# Edits to a minibinder against a DUF3224 protein

The target is a DUF3224 domain-containing protein from Actinomycetes.

Target sequence: MNPTSPTGNPTSPTGQTGPTRASGTFTVAAFEPTSLEPDPAVETALPVTVATMEKRYEGEVNGRSATLFTSAYDTGAGTGTYVAMESFEGTLAGRAGTFNFVHAASTTAGSGRLGEYFTVVPGSGTGELAGITGGGGLAVDEDGTHRVWFDYALGD

Starting binder: MKKEKEKKKKEKEKEKLINLLGMALFELGPDPKFLKGAKNPEEYIEKLKEKFPGSPFASKFIDKIESI

Co-folded model of the target and the binder:
């Protein structure tokens, strides 16, 4: 006889059955254009440009990231695309380590975020974040606060 | 001739930086629709100043563009 234990239910296991979310806010600490251009060049209607960016994070996402920000954009039309590859160092929900993540989005005539892509780069994790995979997103609150979240799993 | 060439070079550099900032603002929000229709660098800078009068990020980048 192995009765189920109707009393004394254990504390629910955490994080074992689905992706874990870590959320935070960030500010941009630096944003610097570079002279980097495609080589060999191909002339199009929208030149490709590259900048570096540094972000500082607070919350369940805590630390900093360094970004290579690639852009092709027409300010007058409000149309273009960015791709950002970032290196993060800090903690996710108290787990310390590093990893890369990539995100991109397009807009046409200022129409919001189209074709959005946001992924943790597989194989990039170190420390307590070794084996990290998953996705996430970005948003800006009405008051201008920048938000980020990662929906991630650790490879165990 | 020389003066005209220098003017065109500076204008191209400003345009490149304005477009880069415009895309960065799109990535970071707020909605960049307020930048639509700017016809020249001066009009673009005016729209940015009006929208973000106290933003350290925007102010630093605007200073960079205006220094050209």
């Amino acid at each position: 006889m192995n009765p189920t234990s109707p009393t004394g239910n254990p504390t629910s296991p955490t994080g074992q059955t689905g992706p874990t979310r870590a959320s935070g806010t960030f500010t941009v600490a630096a944003f610097e254009p570079t002279s980097l251009e495609p080589d060999p060049a191909v002339e199009t209607a929208l030149p490709v440009t590259v900048a570096t960016m540094e972000k500082r994070y607070e919350g369940e996402v805590n630390g900093r990231s360094a970004t290579l920000f690639t852009s092709a954009y027409d300010t007058g039309a409000g149309t273009g695309t960015y791709v950002a590859m970032e290196s993060f160092e800090g903690t996710l929900a108290g787990r310390a380590g590093t990893f890369n993540f990539v995100h991109a989005a397009s807009t046409t005539a200022g129409s919001g975020r189209l074709g959005e892509y946001f992924t943790v780069v597989p194989g990039s994790g170190t420390g307590e974040l070794a084996g990290i995979t998953g996705g996430g997103g970005l948003a800006v609150d009405e008051d201008g606060t920048h938000r980020v979240w990662f929906d991630y799993a650790l490879g165990d | 001739m020389k003066k005209e060439k220098e003017k065109k070079k500076k204008e191209k550099e400003k345009e490149k930086l304005i477009n880069l900032l415009g895309m960065a603002l799109f990535e970071l929000g707020p909605d960049p629709k307020f930048l639509k229709g700017a016809k020249n660098p001066e009009e673009y800078i005016e729209k940015l100043k009006e929208k973000f009068p106290g933003s350290p990020f925007a102010s630093k980048f605007i200073d960079k563009i205006e220094s050209i």

All structures and binding changes here were predicted by computer, and none was measured.

## 1. E27S

In the binder's first helix, E27 formed a salt bridge with target K55, lay against F69, Y82 and H103, and made a backbone hydrogen bond to R113. It also sat near the target's negatively charged E86.

With serine there, predicted affinity rose sharply, and this mutant became the working design. S27 kept only the contacts with F69 and Y82. Removing a charge from beside E86 and the aromatic rings probably outweighed losing the salt bridge.

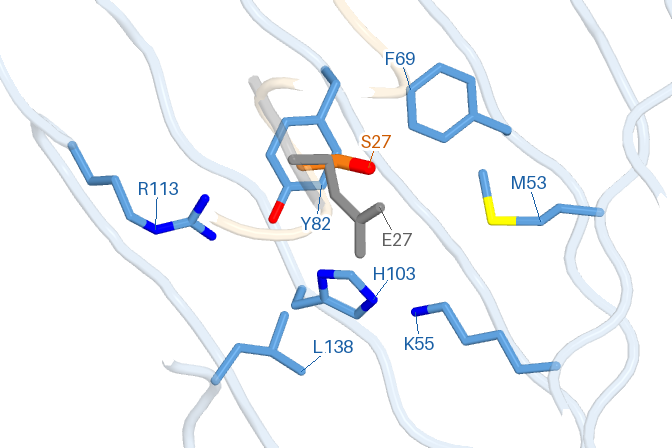
E27S near target K55, F69, Y82 and H103, with the old side chain gray, the new one orange and target residues blue. Each close-up shows one of several predicted models, with close polar atoms joined by dashes; the description keeps to bonds found in a majority of the models.

## 2. K36R and F57W

Binder K36, in a loop, only grazed target T75, A77, G78 and A109. F57, in the third helix, rested on target V28 and F31.

The modelled interface improved, and both edits were carried forward. R36 settled against A109, while W57 kept the phenylalanine's partners. The larger ring may have covered that hydrophobic patch better, or arginine may have fitted the target's loops more closely, but this mutant could not separate the two effects.

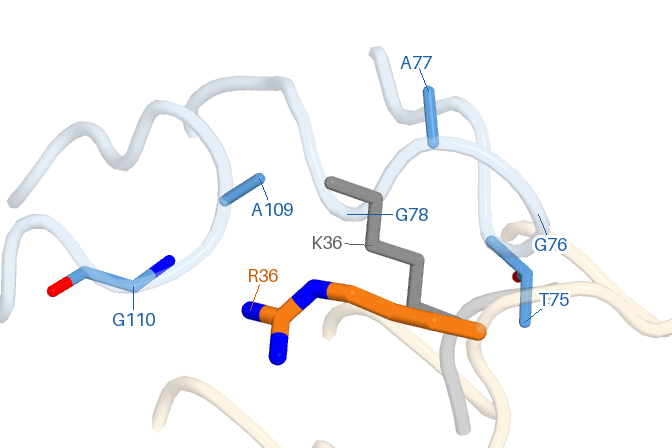
K36R beside target T75, G76, A77, G78 and A109.

## 3. L28S

L28, in the binder's first helix, touched target F26 and V28, and its backbone hydrogen-bonded to H146.

Serine was predicted to impair binding, so leucine stayed. S28 retained the hydrogen bond and the contact with target F26, but both it and binder W57 lost touch with V28. A small polar side chain likely covered these nonpolar strand residues less well.

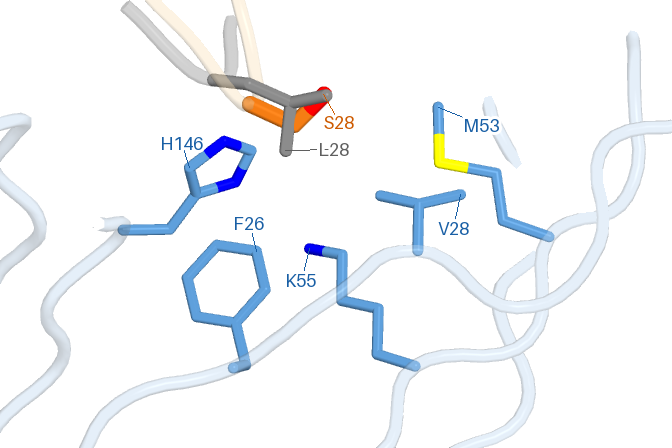
L28S with target F26, V28 and H146.

## 4. M23L

From the first helix, binder M23 reached into a site lined by target F69, S71, Y73, G80, T81 and Y82.

This mutant was predicted to bind far worse and was dropped. It could not be placed reliably on the target, so its contacts were unknown. Leucine is also hydrophobic, but it is shorter and branched, which suggests that the site needed methionine's slender, flexible chain.

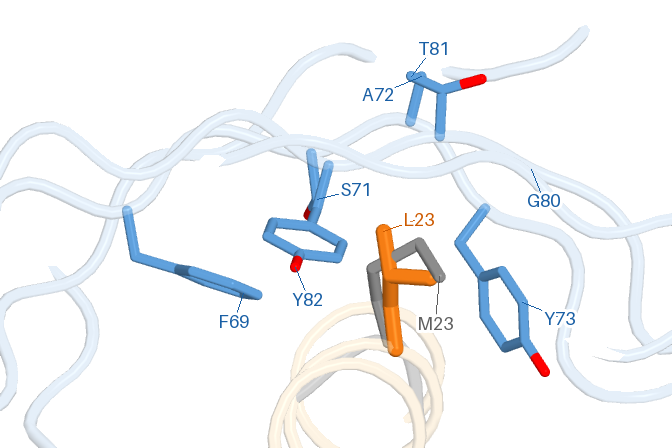
M23L among target F69, S71, Y73, G80, T81 and Y82.

## 5. W57H and K60R

Both edits fell in the binder's third helix, where W57 covered target V28 and F31, and K60 formed a salt bridge with target E32.

Predicted affinity fell, and the working design was unchanged. Neither new residue held a consistent contact, and binder L20 lost target F31. Histidine's smaller, more polar ring may have suited the hydrophobic patch poorly. However, arginine also failed to maintain the salt bridge despite its charge, so either edit could have been responsible.

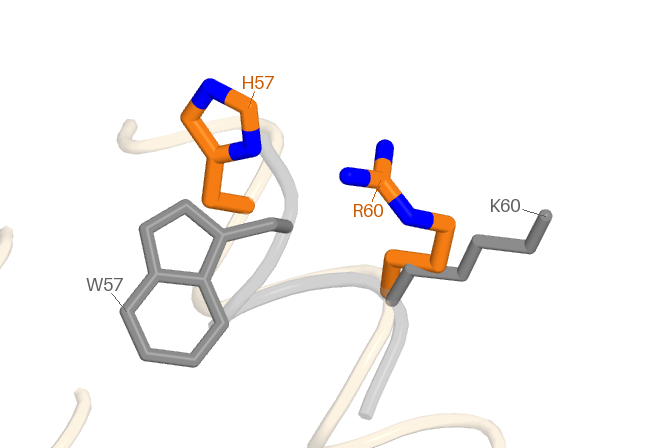
W57H and K60R, with the old binder overlaid on the new pose and no target residue near enough to draw.

## 6. L28Q

This edit put glutamine in place of the binder leucine that lay against target F26 and V28 and hydrogen-bonded to H146 through its backbone.

The modelled interface deteriorated, and the edit was discarded. Q28 kept V28 and the hydrogen bond but lost target F26. Glutamine is longer than serine, yet its polar amide was presumably still a poor substitute for leucine's branched hydrocarbon tip.

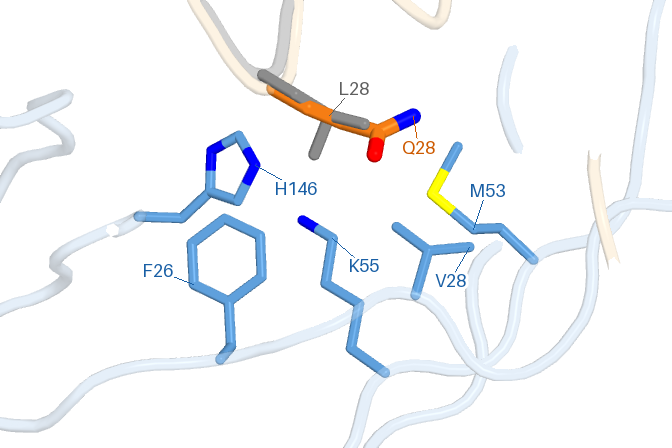
L28Q next to target F26, V28 and H146.

## 7. K16S

Binder K16, in the first helix, made a salt bridge with target E37 and leaned on T49.

Predicted affinity was essentially unchanged, and the working design kept its lysine. S16 lost the salt bridge and merely brushed T49. The ion pair apparently contributed little, as often happens when water competes for both charges.

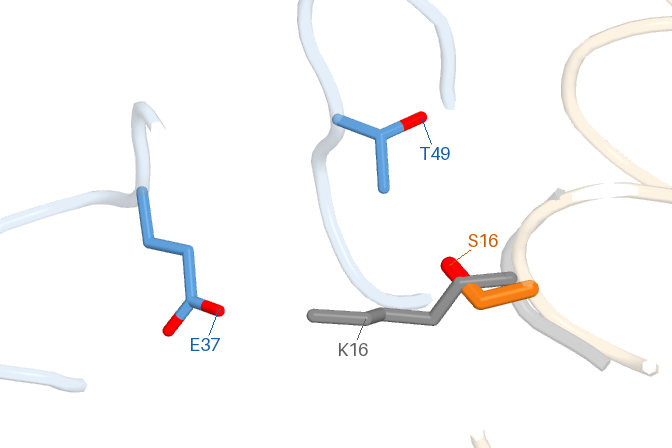
K16S with target E37 and T49.

## 8. L28M

Here methionine replaced binder L28, the residue that touched target F26 and V28 and made the backbone hydrogen bond to H146.

The mutant was predicted to bind worse and was set aside. M28 kept all of those interactions, so the contacts did not explain the result. Together with serine and glutamine, it suggested that leucine's compact, branched shape mattered as well as its hydrophobicity.

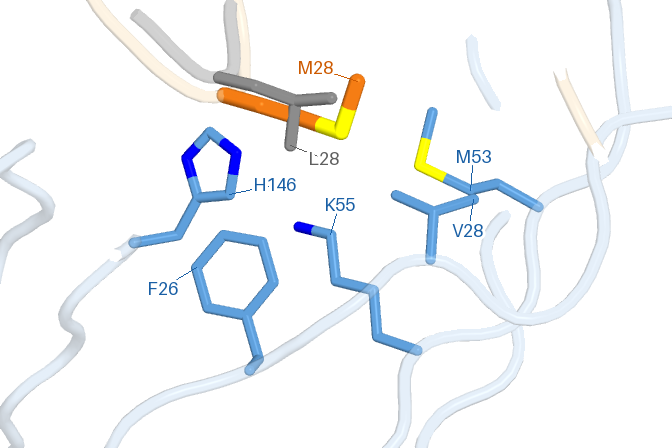
L28M beside target F26, V28 and H146.

## 9. F61I

F61, in the binder's third helix, sat against target F31 and P33.

Isoleucine was predicted to impair binding and was not adopted. I61 touched the same residues, leaving no lost contact to blame. A flat aromatic ring may simply have fitted better against the target's phenylalanine and proline rings.

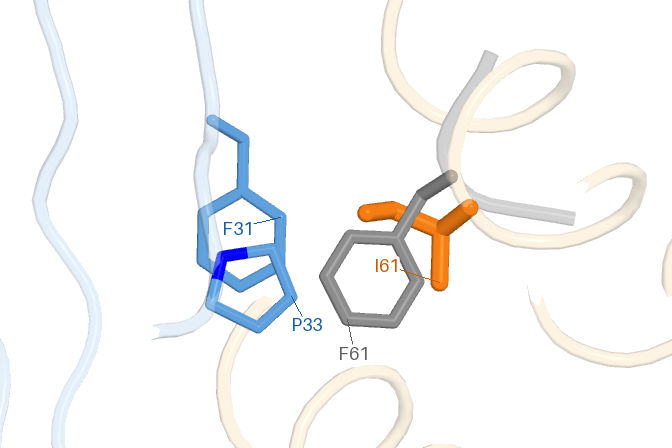
F61I with target F31 and P33.

## 10. L20I and F61R

Binder L20, in the first helix, nestled among target F31, P33, T49, A51 and F69. Binder F61 shared F31 and P33 with it.

Predicted affinity fell, and neither edit was kept. I20 lost F31 while picking up V50 and S71, R61 only skimmed F31, and binder W57 came away from V28 and F31. The hydrophobic cluster around target F31 seemed to have loosened, although the loss could not be assigned to one edit.

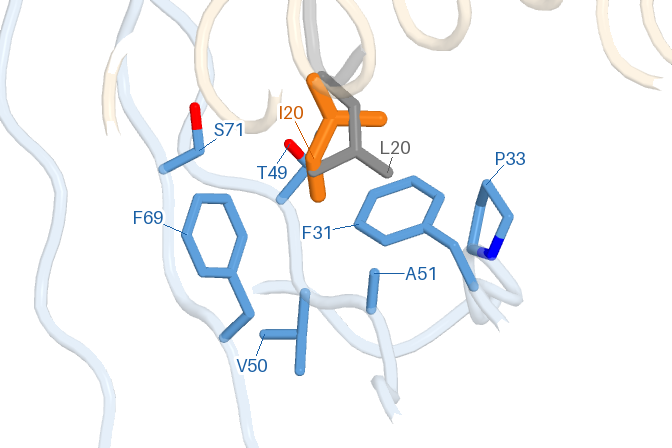
L20I among target F31, P33, T49, V50, A51, F69 and S71.

## 11. L20K

This edit placed a lysine at binder position 20, where leucine contacted target F31, P33, T49, A51 and F69.

The mutant was predicted to bind much worse, so L20 remained. No dependable binding arrangement emerged. The likely problem was burying a charge in a largely nonpolar site, where lysine would shed its water without gaining an acidic partner.

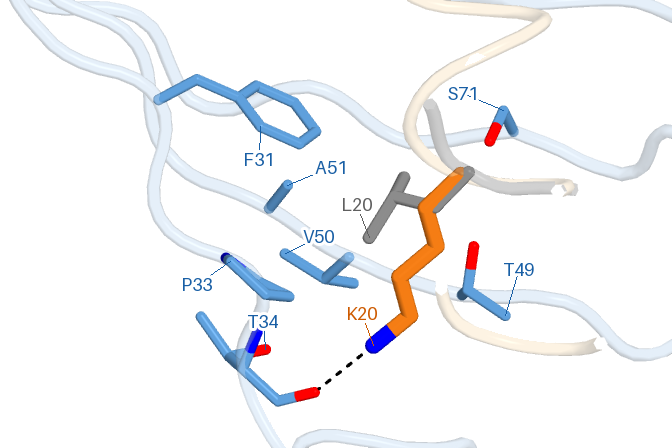
L20K near target F31, P33, T49 and A51.

## 12. L35V and R36K

In the binder's loop, L35 rested on target T75 and R36 on target A109.

The modelled interface deteriorated, and both edits were dropped. V35 and K36 each made only glancing contact with the old partner, plausibly because the smaller side chains had less reach. Since lysine returned alongside another edit, this did not establish how much R36 had contributed in mutant 2.

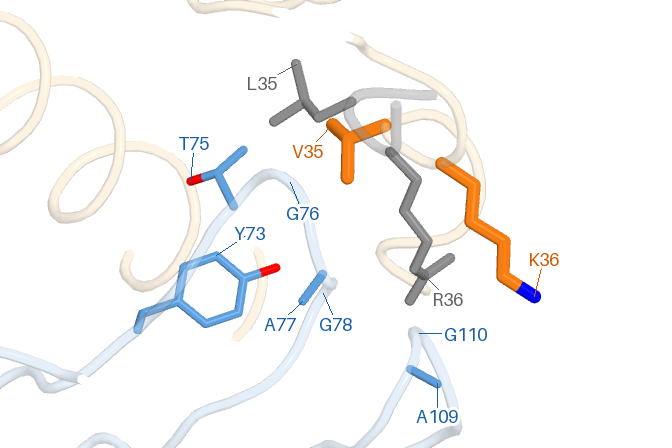
R36K and L35V beside target Y73, T75, G78 and A109.

## 13. G22F

G22, in the binder's first helix, had only marginal contact with target Y73 and T75.

With phenylalanine there, predicted affinity fell, so glycine was retained. F22 did lie against Y73, and binder R36 gained hydrogen bonds to target T107 and the G78 backbone. However, the binder lost the backbone hydrogen bonds from I18 to target T75 and from L28 to target H146, along with A24's contact with target F69. The added bulk may have nudged the helix out of position.

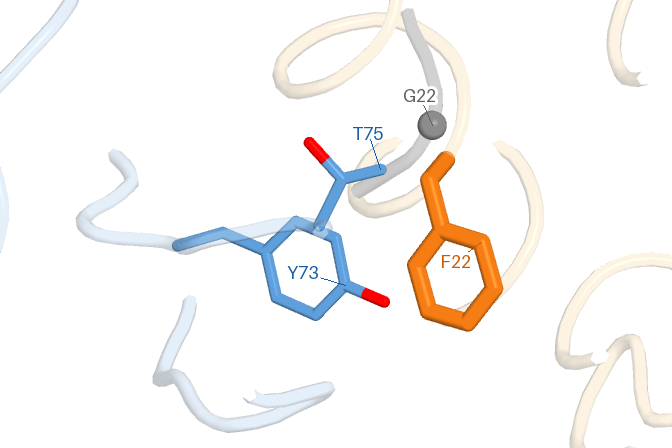
G22F next to target Y73 and T75.

## 14. F26L

The binder's own F26, in the first helix, contacted target Y82, A105, S106, T107, G112 and R113, and made a backbone hydrogen bond to R113.

Leucine was predicted to impair binding severely and was rejected. L26 reached only T107 and R113, and the hydrogen bond disappeared. This site between the target's strands and loop probably needed the length and broad face of an aromatic ring.

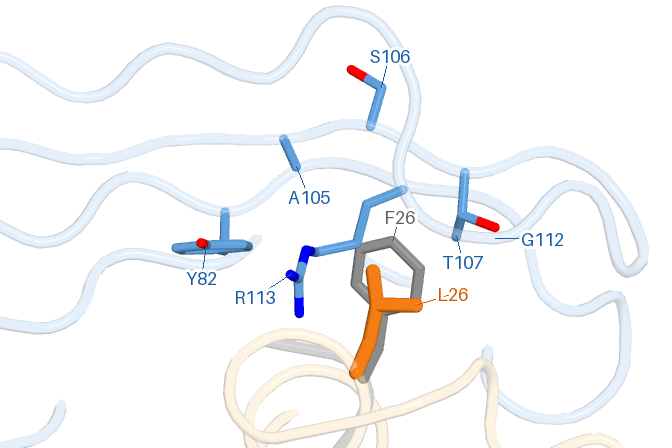
Binder F26L among target Y82, A105, S106, T107, G112 and R113.

## 15. A24V and Y44D

Binder A24, in the first helix, fitted against target F31 and F69. Y44, in the second helix, touched target T75.

The modelled interface deteriorated markedly, and the working design stood. V24 kept both contacts and added target M53, while D44 had no stable partner. Valine might have crowded a tight spot, and it favors helices less than alanine does. Aspartate might have been too short to reach T75. Neither edit was tested alone.

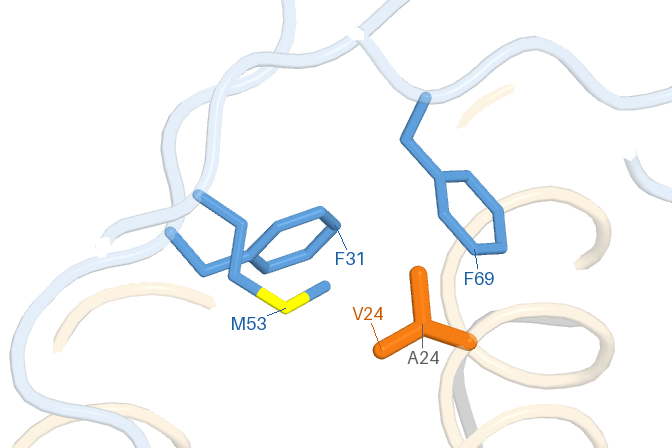
A24V with target F31, M53 and F69.

## 16. Y44K

Lysine replaced binder Y44, which lay against T75 in a target loop.

This mutant was predicted to bind better and became the working design. K44 hydrogen-bonded to T75, and binder N19 gained packing against the same threonine. Meanwhile, binder I18 lost its backbone hydrogen bond to T75, and binder P30 lost target V140. A long, flexible hydrogen-bond donor apparently suited this polar loop better than the ring had.

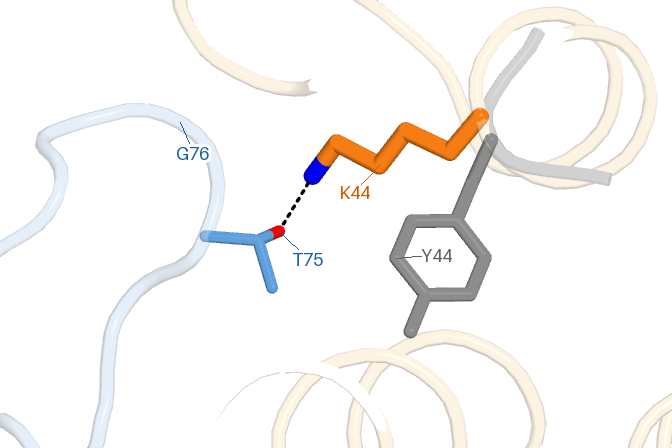
Y44K beside target T75 and G76.

## The best design

The best design carried E27S, K36R, Y44K and F57W. It had a confidently modelled interface and was predicted to bind far better than the starting binder.

Final sequence: MKKEKEKKKKEKEKEKLINLLGMALFSLGPDPKFLRGAKNPEEKIEKLKEKFPGSPWASKFIDKIESI

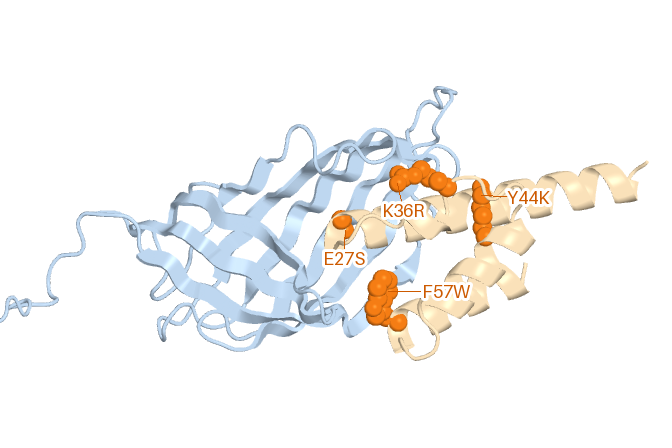
The final complex, with the target pale blue, the binder pale orange and side chains that differ from the start as orange spheres.

## What this target wants from a binder

The predictions favored a first helix that laid well-fitted nonpolar side chains across the target's strands. Its main anchors were L20 near target F31 and P33, M23 among F69, Y73 and Y82, and the binder's F26 between Y82 and R113. Position 28 preferred leucine against target F26 and V28. Position 27 did much better with small, neutral serine than with glutamate near target E86.

Around that core, the predictions favored aromatic residues at binder positions 57 and 61 over target F31, and a long hydrogen-bond donor at 44 for target T75. Binder L35 and R36 along the target's loops were worth keeping, as was A24, though these and W57 were only tested in paired edits. The salt bridge from binder K16 appeared dispensable.

The changes to avoid, by these predictions, were a charge at binder position 20, a bulky ring at 22, and the assumption that hydrophobic residues are interchangeable. M23L, F26L, L28M and F61I all kept a nonpolar side chain, and all lowered predicted affinity.